# An antibody Fv against inorganic pyrophosphatase

The target was inorganic pyrophosphatase from the Terrabacteria group.

Target sequence: MNKRYWNFLNKLINEHPIVIDRPAGSHHPDFDDLVYPLDYGYLEGTYSMDGGGIDIWMGKSNQNTISGVLCIIDLKKSDSEIKIVFSCNDEEIKNLKEFHNSFSQAAIWIENPNL

Starting heavy (HC) and light (LC) chains, each numbered sequentially: VH: EVQLQQSGAELVKPGASVKLSCTASGFDITDYSMHWVKQRPEQGLEWIGRIIPEHGETKYDPKFQGKATITADTSSNTAYLQLSSLTSEDTAVYYCARGRTMDYWGQGTTLTVSS VL: DIVLTQSQKFMSTSVGDRVSVTCKASQNIYIFVAWYQQKPGQSPKALIYSASTRHSGVPDRFTGSGSGTDFTLTISNVQSEDLAEYFCQQAFASLSTFGGGTKLEIK

Here is the predicted structure of the unmutated complex.
Amino acid sequence: MNKRYWNFLNKLINEHPIVIDRPAGSHHPDFDDLVYPLDYGYLEGTYSMDGGGIDIWMGKSNQNTISGVLCIIDLKKSDSEIKIVFSCNDEEIKNLKEFHNSFSQAAIWIENPNL
Amino acid sequence: EVQLQQSGAELVKPGASVKLSCTASGFDITDYSMHWVKQRPEQGLEWIGRIIPEHGETKYDPKFQGKATITADTSSNTAYLQLSSLTSEDTAVYYCARGRTMDYWGQGTTLTVSS
Amino acid sequence: DIVLTQSQKFMSTSVGDRVSVTCKASQNIYIFVAWYQQKPGQSPKALIYSASTRHSGVPDRFTGSGSGTDFTLTISNVQSEDLAEYFCQQAFASLSTFGGGTKLEIK
């Protein structure tokens, strides 16, 4: 049903290098108590609303699948973003939901319907 | 049917420049990155760089910075590789390939640099 | 720079055998490895991308596996036409790199 959107996300991942700039275990630059539960970075050569690349979370399931996206509102930045969630199992997805529903952020989860 | 048709063999003298072409059919090069790869006799494959024809953005392996110039003409659906200040080290077969997954390759262009 | 090492430069096998070609990355590249087959006198042909996803038209006897730094291309039920050189490539970083290649000989 929503195959076009997910097909386009797959094309972005296939065509753009990934730069990991927040390894798992590193601390959030603005909230020292917030620790990145997975490797986090962006798709090089893509653009989001703030001019940076489209962000991506890298799971550990070793599947070539987009698990879904997180749609985030950040009140500190007064912005909204979509973050790709790649190759994540259910526990990892739960941890990412918690990560993005703390401090200044709130997020909704949209599961890839092709799973 | 996806095809990449490369220009014919070149015999050139040291110090000259050459421009190799790679014409795509069966797809629009603005939908993919276009890559160039060098293969010397009895040696492996060396990634030269790529262009994103939609935006004209290029990236090069540092070994080829200043040696190679990758361009594209979207109206003719063609990517180009220009090599300058040719030496015997540039004698090789040069391939173009589609996308970061390099799912389709051209037939190769043999470049011979000889006195 | 991400270095890919194919420790076996040459391998010899027989028709019907199972053979494995290995590729080791100098750093974590997750699953972003591709495999190519180059037969004598031909251009490379794509086999596998994203560690284990076969390109269309590639026979089932070619399988890819691995993640992180260690990757394997396995050829089951080897055929005489599998005589080729096999290369791994990392498609993770913007500076792409290839392994040194593994030549498969059929005895």

All structures and changes in binding described here came from computation, not measurement.

## The aromatic contacts of the light chain

Step 1 combined HC R100K with LC F32Y. HC R100 lay along target N14 through P17, while LC F32 sat against the hydrophobic target residues I13, I18, M58 and F86. The variant was predicted to bind far worse than its parent, the starting design. No reliable pose emerged. A hydroxyl may be costly in such nonpolar surroundings, but either substitution could have been responsible.

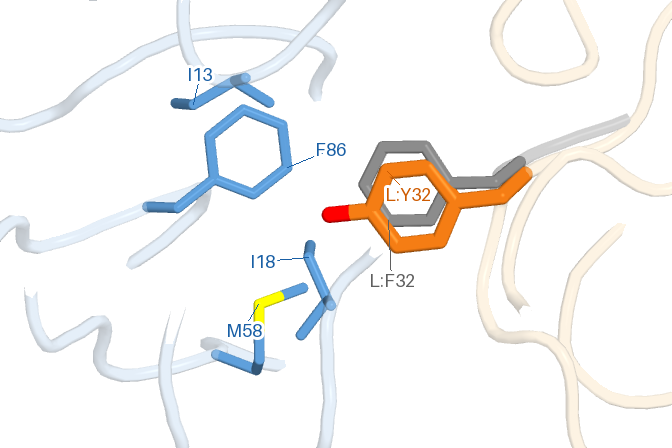
LC F32Y overlaid on the parent's pose near I13, I18, M58 and F86, with the old side chain gray, the new one orange and target residues blue. In every panel, a dashed line is a polar contact in that particular model; the description keeps to bonds found in a majority of the models.

Step 2 tested LC Y30R in CDR-L1, where the tyrosine touched target I20 and M58 and hydrogen bonded to D39. This was expected to reduce affinity sharply. The complex could not be modelled with confidence, although losing a ring that offered both packing and a hydrogen bond is a plausible cause.

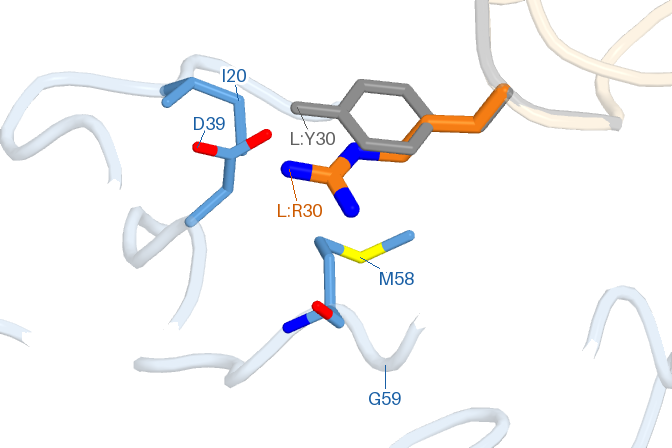
LC Y30R overlaid on the parent's pose near target I20, D39, M58 and G59.

In step 3, LC T53Y replaced a hydrogen-bond partner of target N64, and LC F92L replaced a residue that met target I18 through both packing and a backbone hydrogen bond. The pair was far inferior by the score. Without a dependable structure, the two effects could not be separated.

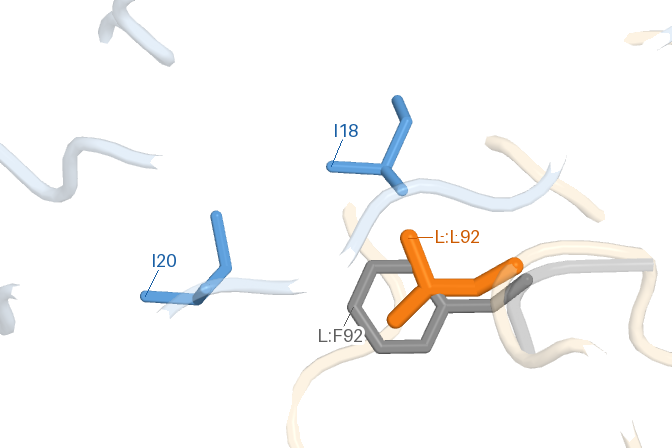
LC F92L beside target I18 and I20.

Step 4 enlarged the ring facing target I13, I18, M58 and F86 through LC F32W. The substitution was predicted to be very harmful, and the pose was again uncertain. Together with step 1, this suggested a site with little room for anything larger than phenylalanine.

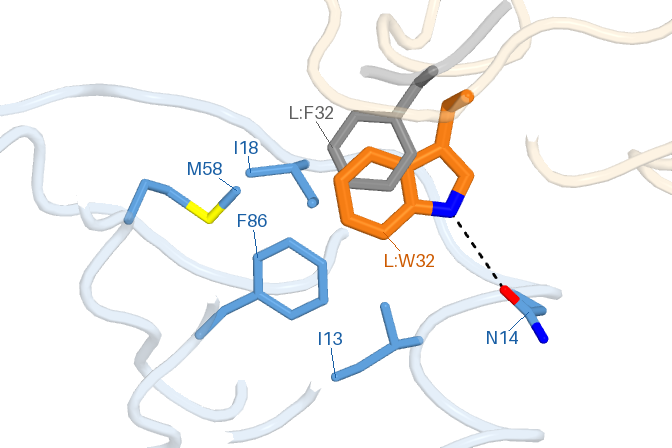
LC F32W among target I13, N14, I18, M58 and F86.

Step 5 paired HC Y32K, at a position that only grazed target E15, with LC Y30F, which removed the hydroxyl bonded to target D39. Predicted binding was much worse. The lysine remained peripheral, and LC F30 kept M58 but lost D39 and I20. A new salt bridge from HC R50 to target E44 did not compensate. The missing hydroxyl probably mattered, though the HC substitution may have contributed.

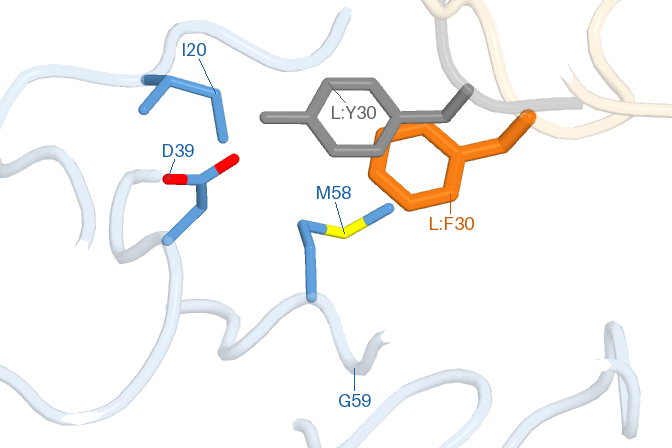
LC Y30F with target I20, D39, M58 and G59.

## CDR-L2, target N64 and the surrounding loops

Step 6 introduced LC S50R in CDR-L2, where the small serine touched only target N64. This was expected to enhance affinity, and the variant became the parent. The arginine hydrogen bonded to target N10, N14 and N64 and rested against F86. Its length and multiple donors apparently let it link the asparagines of the target's helix with the one in the neighbouring loop.

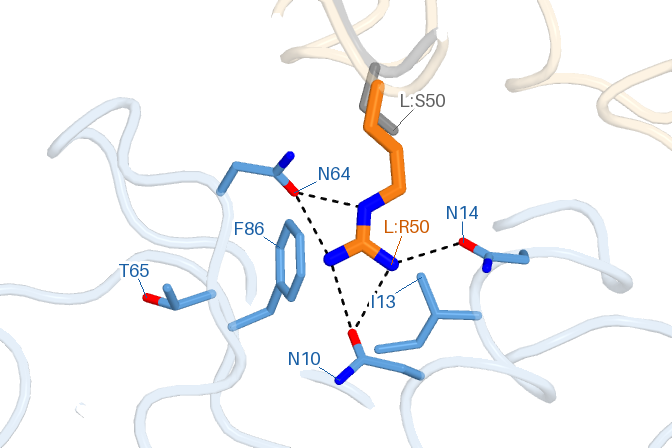
LC S50R among target N10, I13, N14, N64, T65 and F86.

In step 7, LC A93L enlarged a CDR-L3 residue that had little contact with target P17. The variant was inferior by the score. Leucine came no closer to engaging the proline, and the adjacent LC F92 lost its backbone hydrogen bond to target I18. The added bulk may have shifted the loop.

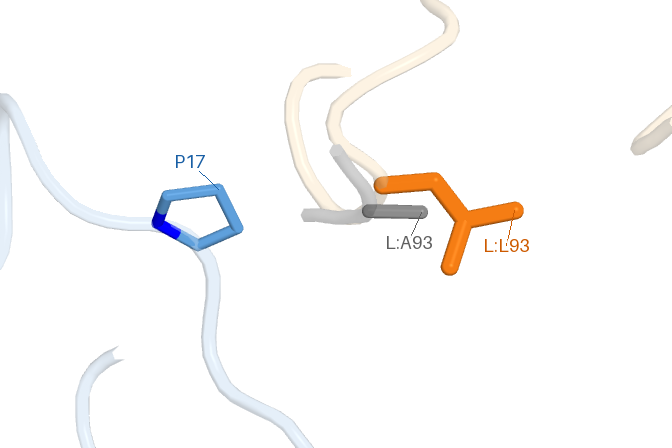
LC A93L near target P17.

Step 8 tried LC Y30R on the new parent, again replacing the tyrosine that touched target I20, D39 and M58. It was predicted to bind far worse. The arginine formed a salt bridge with D39 and a hydrogen bond to the target G59 backbone, but LC F92 lost its hold on target I18, and LC S67 its bond to target N62. Matching the aspartate's charge seemed a poor exchange for the tyrosine's fit.

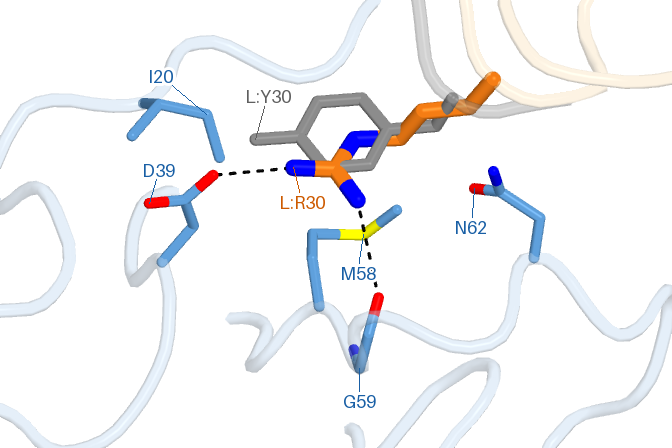
LC Y30R with target I20, D39, M58, G59 and N62.

Step 9 combined HC S33A with the reversion LC R50S. The HC serine hydrogen bonded to target E15, and the LC arginine to target N10, N14 and N64. A large reduction in affinity was expected. Alanine scarcely reached E15, and the restored serine merely rested on N64. Each substitution removed hydrogen bonds, so both may have contributed.

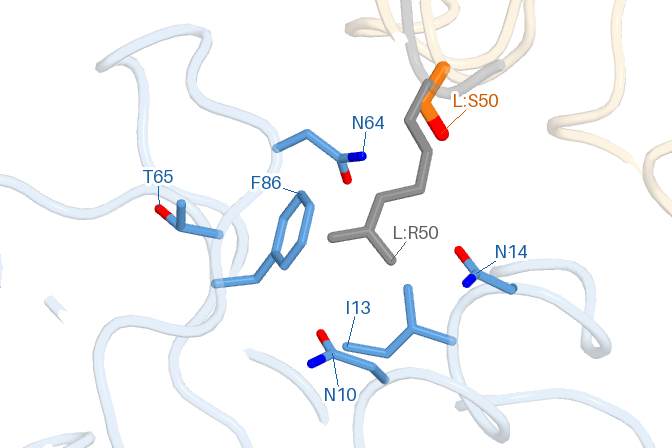
LC R50S among target N10, I13, N14, N64, T65 and F86.

Step 10 made LC Y49W, at a framework position just brushing target N14, and LC T53R, at a residue bonded to target N64. The combination was predicted to be harmful. Yet tryptophan packed against N14, and arginine bonded to both the side chain and backbone of N64. These added contacts did not explain the result.

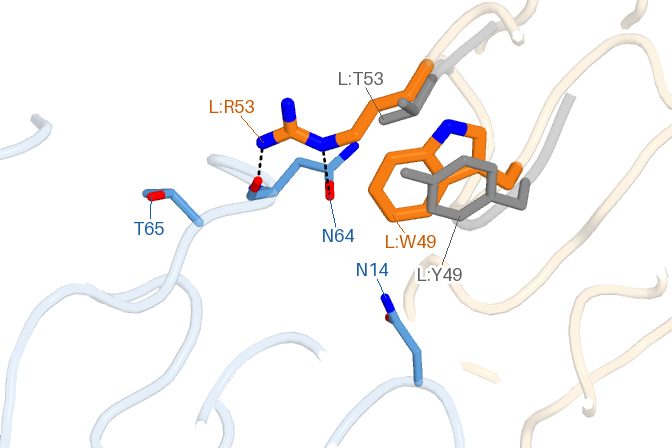
LC T53R and LC Y49W near target N14, N64 and T65.

## The flanks and centre of the interface

Step 11 brought together HC H55R, at a CDR-H2 position with no stable target contact, and LC I31F, where isoleucine touched target N64 and F86. The variant was superior by the score, and both substitutions were carried forward. Arginine reached target Y47, packing and hydrogen bonding there, while phenylalanine spread across target N62, Q63, N64 and F86. LC T53 lost its bond to N64. Longer reach and broader coverage could each have helped, but neither substitution was tested alone.

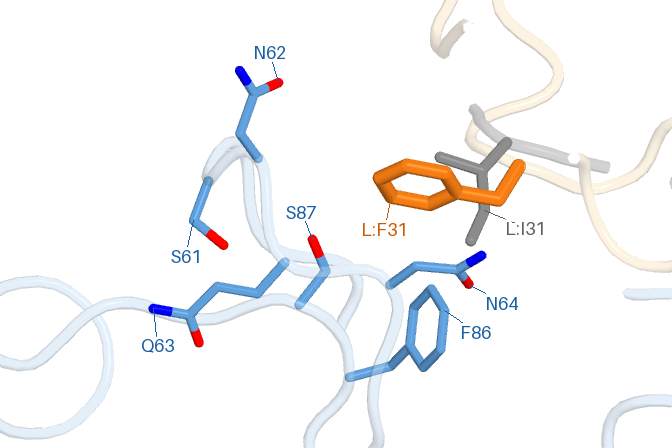
LC I31F with target S61, N62, Q63, N64, F86 and S87.

In step 12, HC T101S altered a residue at the fringe of target N14 and E15, and LC F92I altered the partner of target I18. The pair was predicted to bind worse. Serine gained a hydrogen bond to E15, and isoleucine preserved both the packing and the backbone bond at I18, so the contacts offered no clear cause.

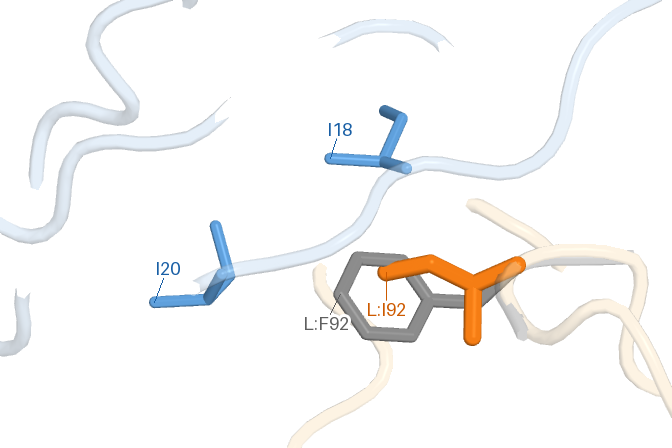
LC F92I beside target I18 and I20.

Step 13 tested LC R50V, replacing the side chain that bonded to target N10, N14 and N64. This was predicted to be very harmful. Valine retained only packing and a backbone hydrogen bond at N64, and LC F31 lost contact with target F86. A short nonpolar side chain presumably could neither reach nor satisfy the helix's amides.

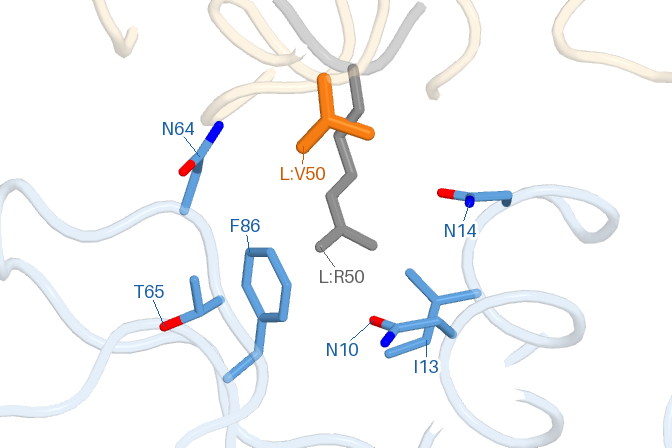
LC R50V among target N10, I13, N14, N64, T65 and F86.

Step 14 made LC Y30T, where tyrosine still bonded to target D39 and lay against M58. The variant was far inferior by the score and gave no trustworthy pose. Threonine has a hydroxyl but is much shorter, suggesting that this site needed the hydroxyl held out on a ring.

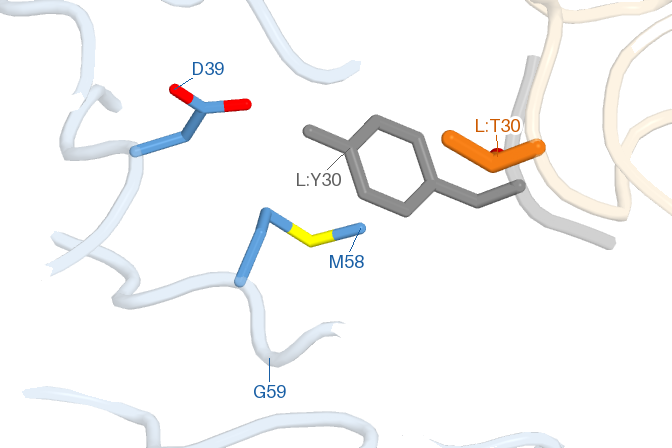
LC Y30T with target D39, M58 and G59.

Step 15 combined LC Y49T and LC S94N. The tyrosine now packed against target N14, while the serine touched target P17 and hydrogen bonded to E44. These substitutions were expected to reduce affinity. Threonine made no lasting contact, and asparagine kept P17 but lost E44. Either loss could account for the decline.

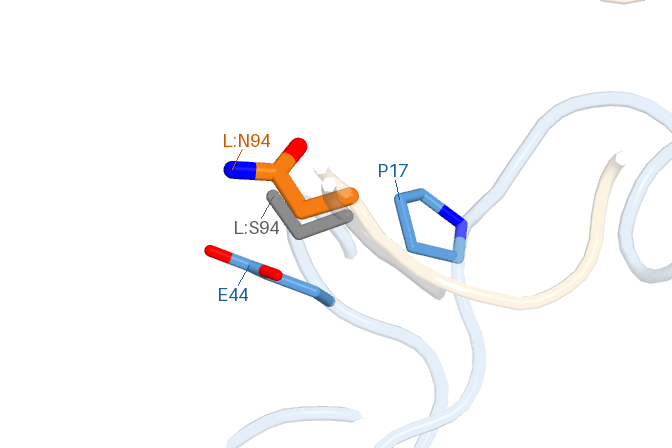
LC S94N near target P17 and E44.

## CDR-H3, CDR-L2 and the target helix

Step 16 paired HC R100K with LC Y49D. The arginine lay along target E15, H16 and P17, bonding to E15 through its backbone, and the tyrosine rested on target N14. Binding was predicted to be worse. Lysine preserved the arginine's contacts and added a bond to the H16 backbone, and HC R50 gained a salt bridge with target E44. Aspartate, however, largely lost N14, making it the likelier but unproven cause.

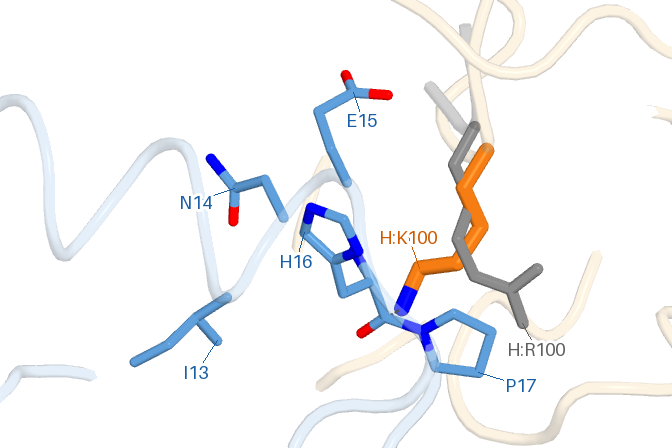
HC R100K beside target I13, N14, E15, H16 and P17.

In step 17, HC R100L placed a nonpolar residue at the same site along target E15, H16 and P17. It was predicted to be helpful, and this variant became the parent. Leucine kept the packing and the backbone bond. HC T101 gained a hydrogen bond to E15 and HC R50 a salt bridge with target E44, although LC S94 lost contact with P17. Despite the nearby glutamate, the arginine had formed no salt bridge, so its useful features were probably its aliphatic stem and backbone.

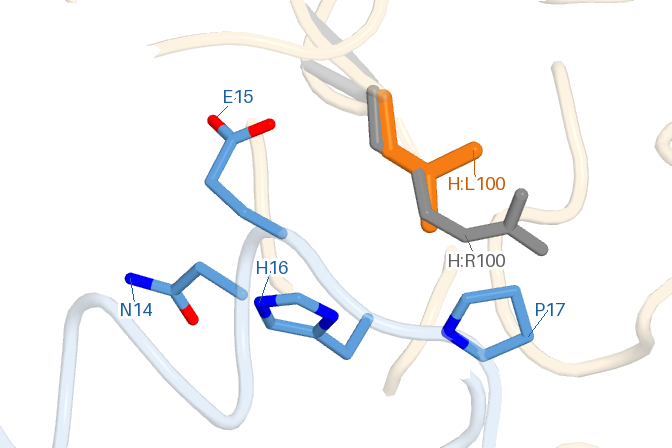
HC R100L beside target N14, E15, H16 and P17.

Step 18 reversed a charge with LC R50D, at the residue that bonded to target N10, N14 and N64 and touched I13. The variant was predicted to bind far worse. Only the backbone bond to N64 survived, and HC T101 lost its contacts with target N14 and E15. Like serine and valine, aspartate was probably too short to span the site.

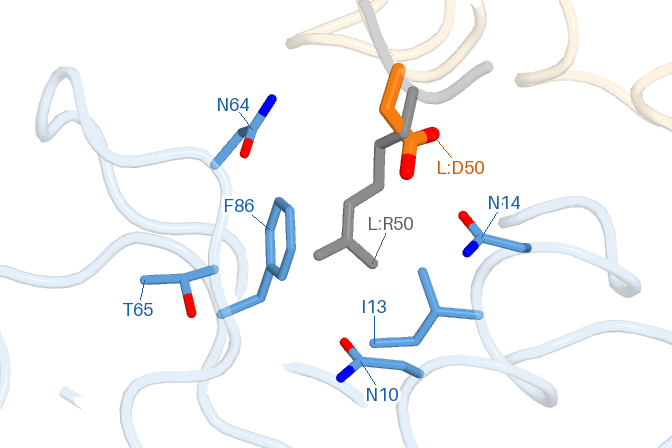
LC R50D among target N10, I13, N14, N64, T65 and F86.

## What the target wants from a binder

The best design came from step 17 and carried HC H55R, HC R100L, LC I31F and LC S50R. It was predicted to bind far better than the starting design, with a confidently modelled interface.

Final sequences: VH: EVQLQQSGAELVKPGASVKLSCTASGFDITDYSMHWVKQRPEQGLEWIGRIIPERGETKYDPKFQGKATITADTSSNTAYLQLSSLTSEDTAVYYCARGLTMDYWGQGTTLTVSS VL: DIVLTQSQKFMSTSVGDRVSVTCKASQNIYFFVAWYQQKPGQSPKALIYRASTRHSGVPDRFTGSGSGTDFTLTISNVQSEDLAEYFCQQAFASLSTFGGGTKLEIK

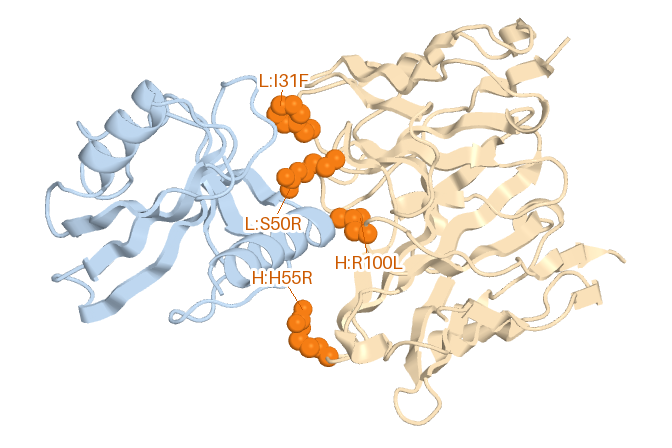
The final complex, with the target pale blue, the binder pale orange and side chains that differ from the start shown as orange spheres.

The predictions favored a long hydrogen-bond donor, arginine, at LC 50 to join target N10, N14 and N64. They favored tyrosine at LC 30 for target D39 and M58, and phenylalanine at LC 32 for the hydrophobic patch of target I13, I18 and F86. Along target E15 through P17, leucine at HC 100 was preferred to arginine.

Phenylalanine at LC 31, covering target N62 through N64 and F86, and arginine at HC 55, reaching target Y47, were supported only as a pair. The best model also retained LC F92 on target I18, LC Y49 on target N14, and HC R50, HC K59 and LC S94 around target E44, though none was tested individually.

The predictions argued against short side chains at LC 50, replacing the tyrosine at LC 30, and extra bulk at LC 32 or LC 93. They also favored preserving existing packing and backbone hydrogen bonds over adding a salt bridge at their expense.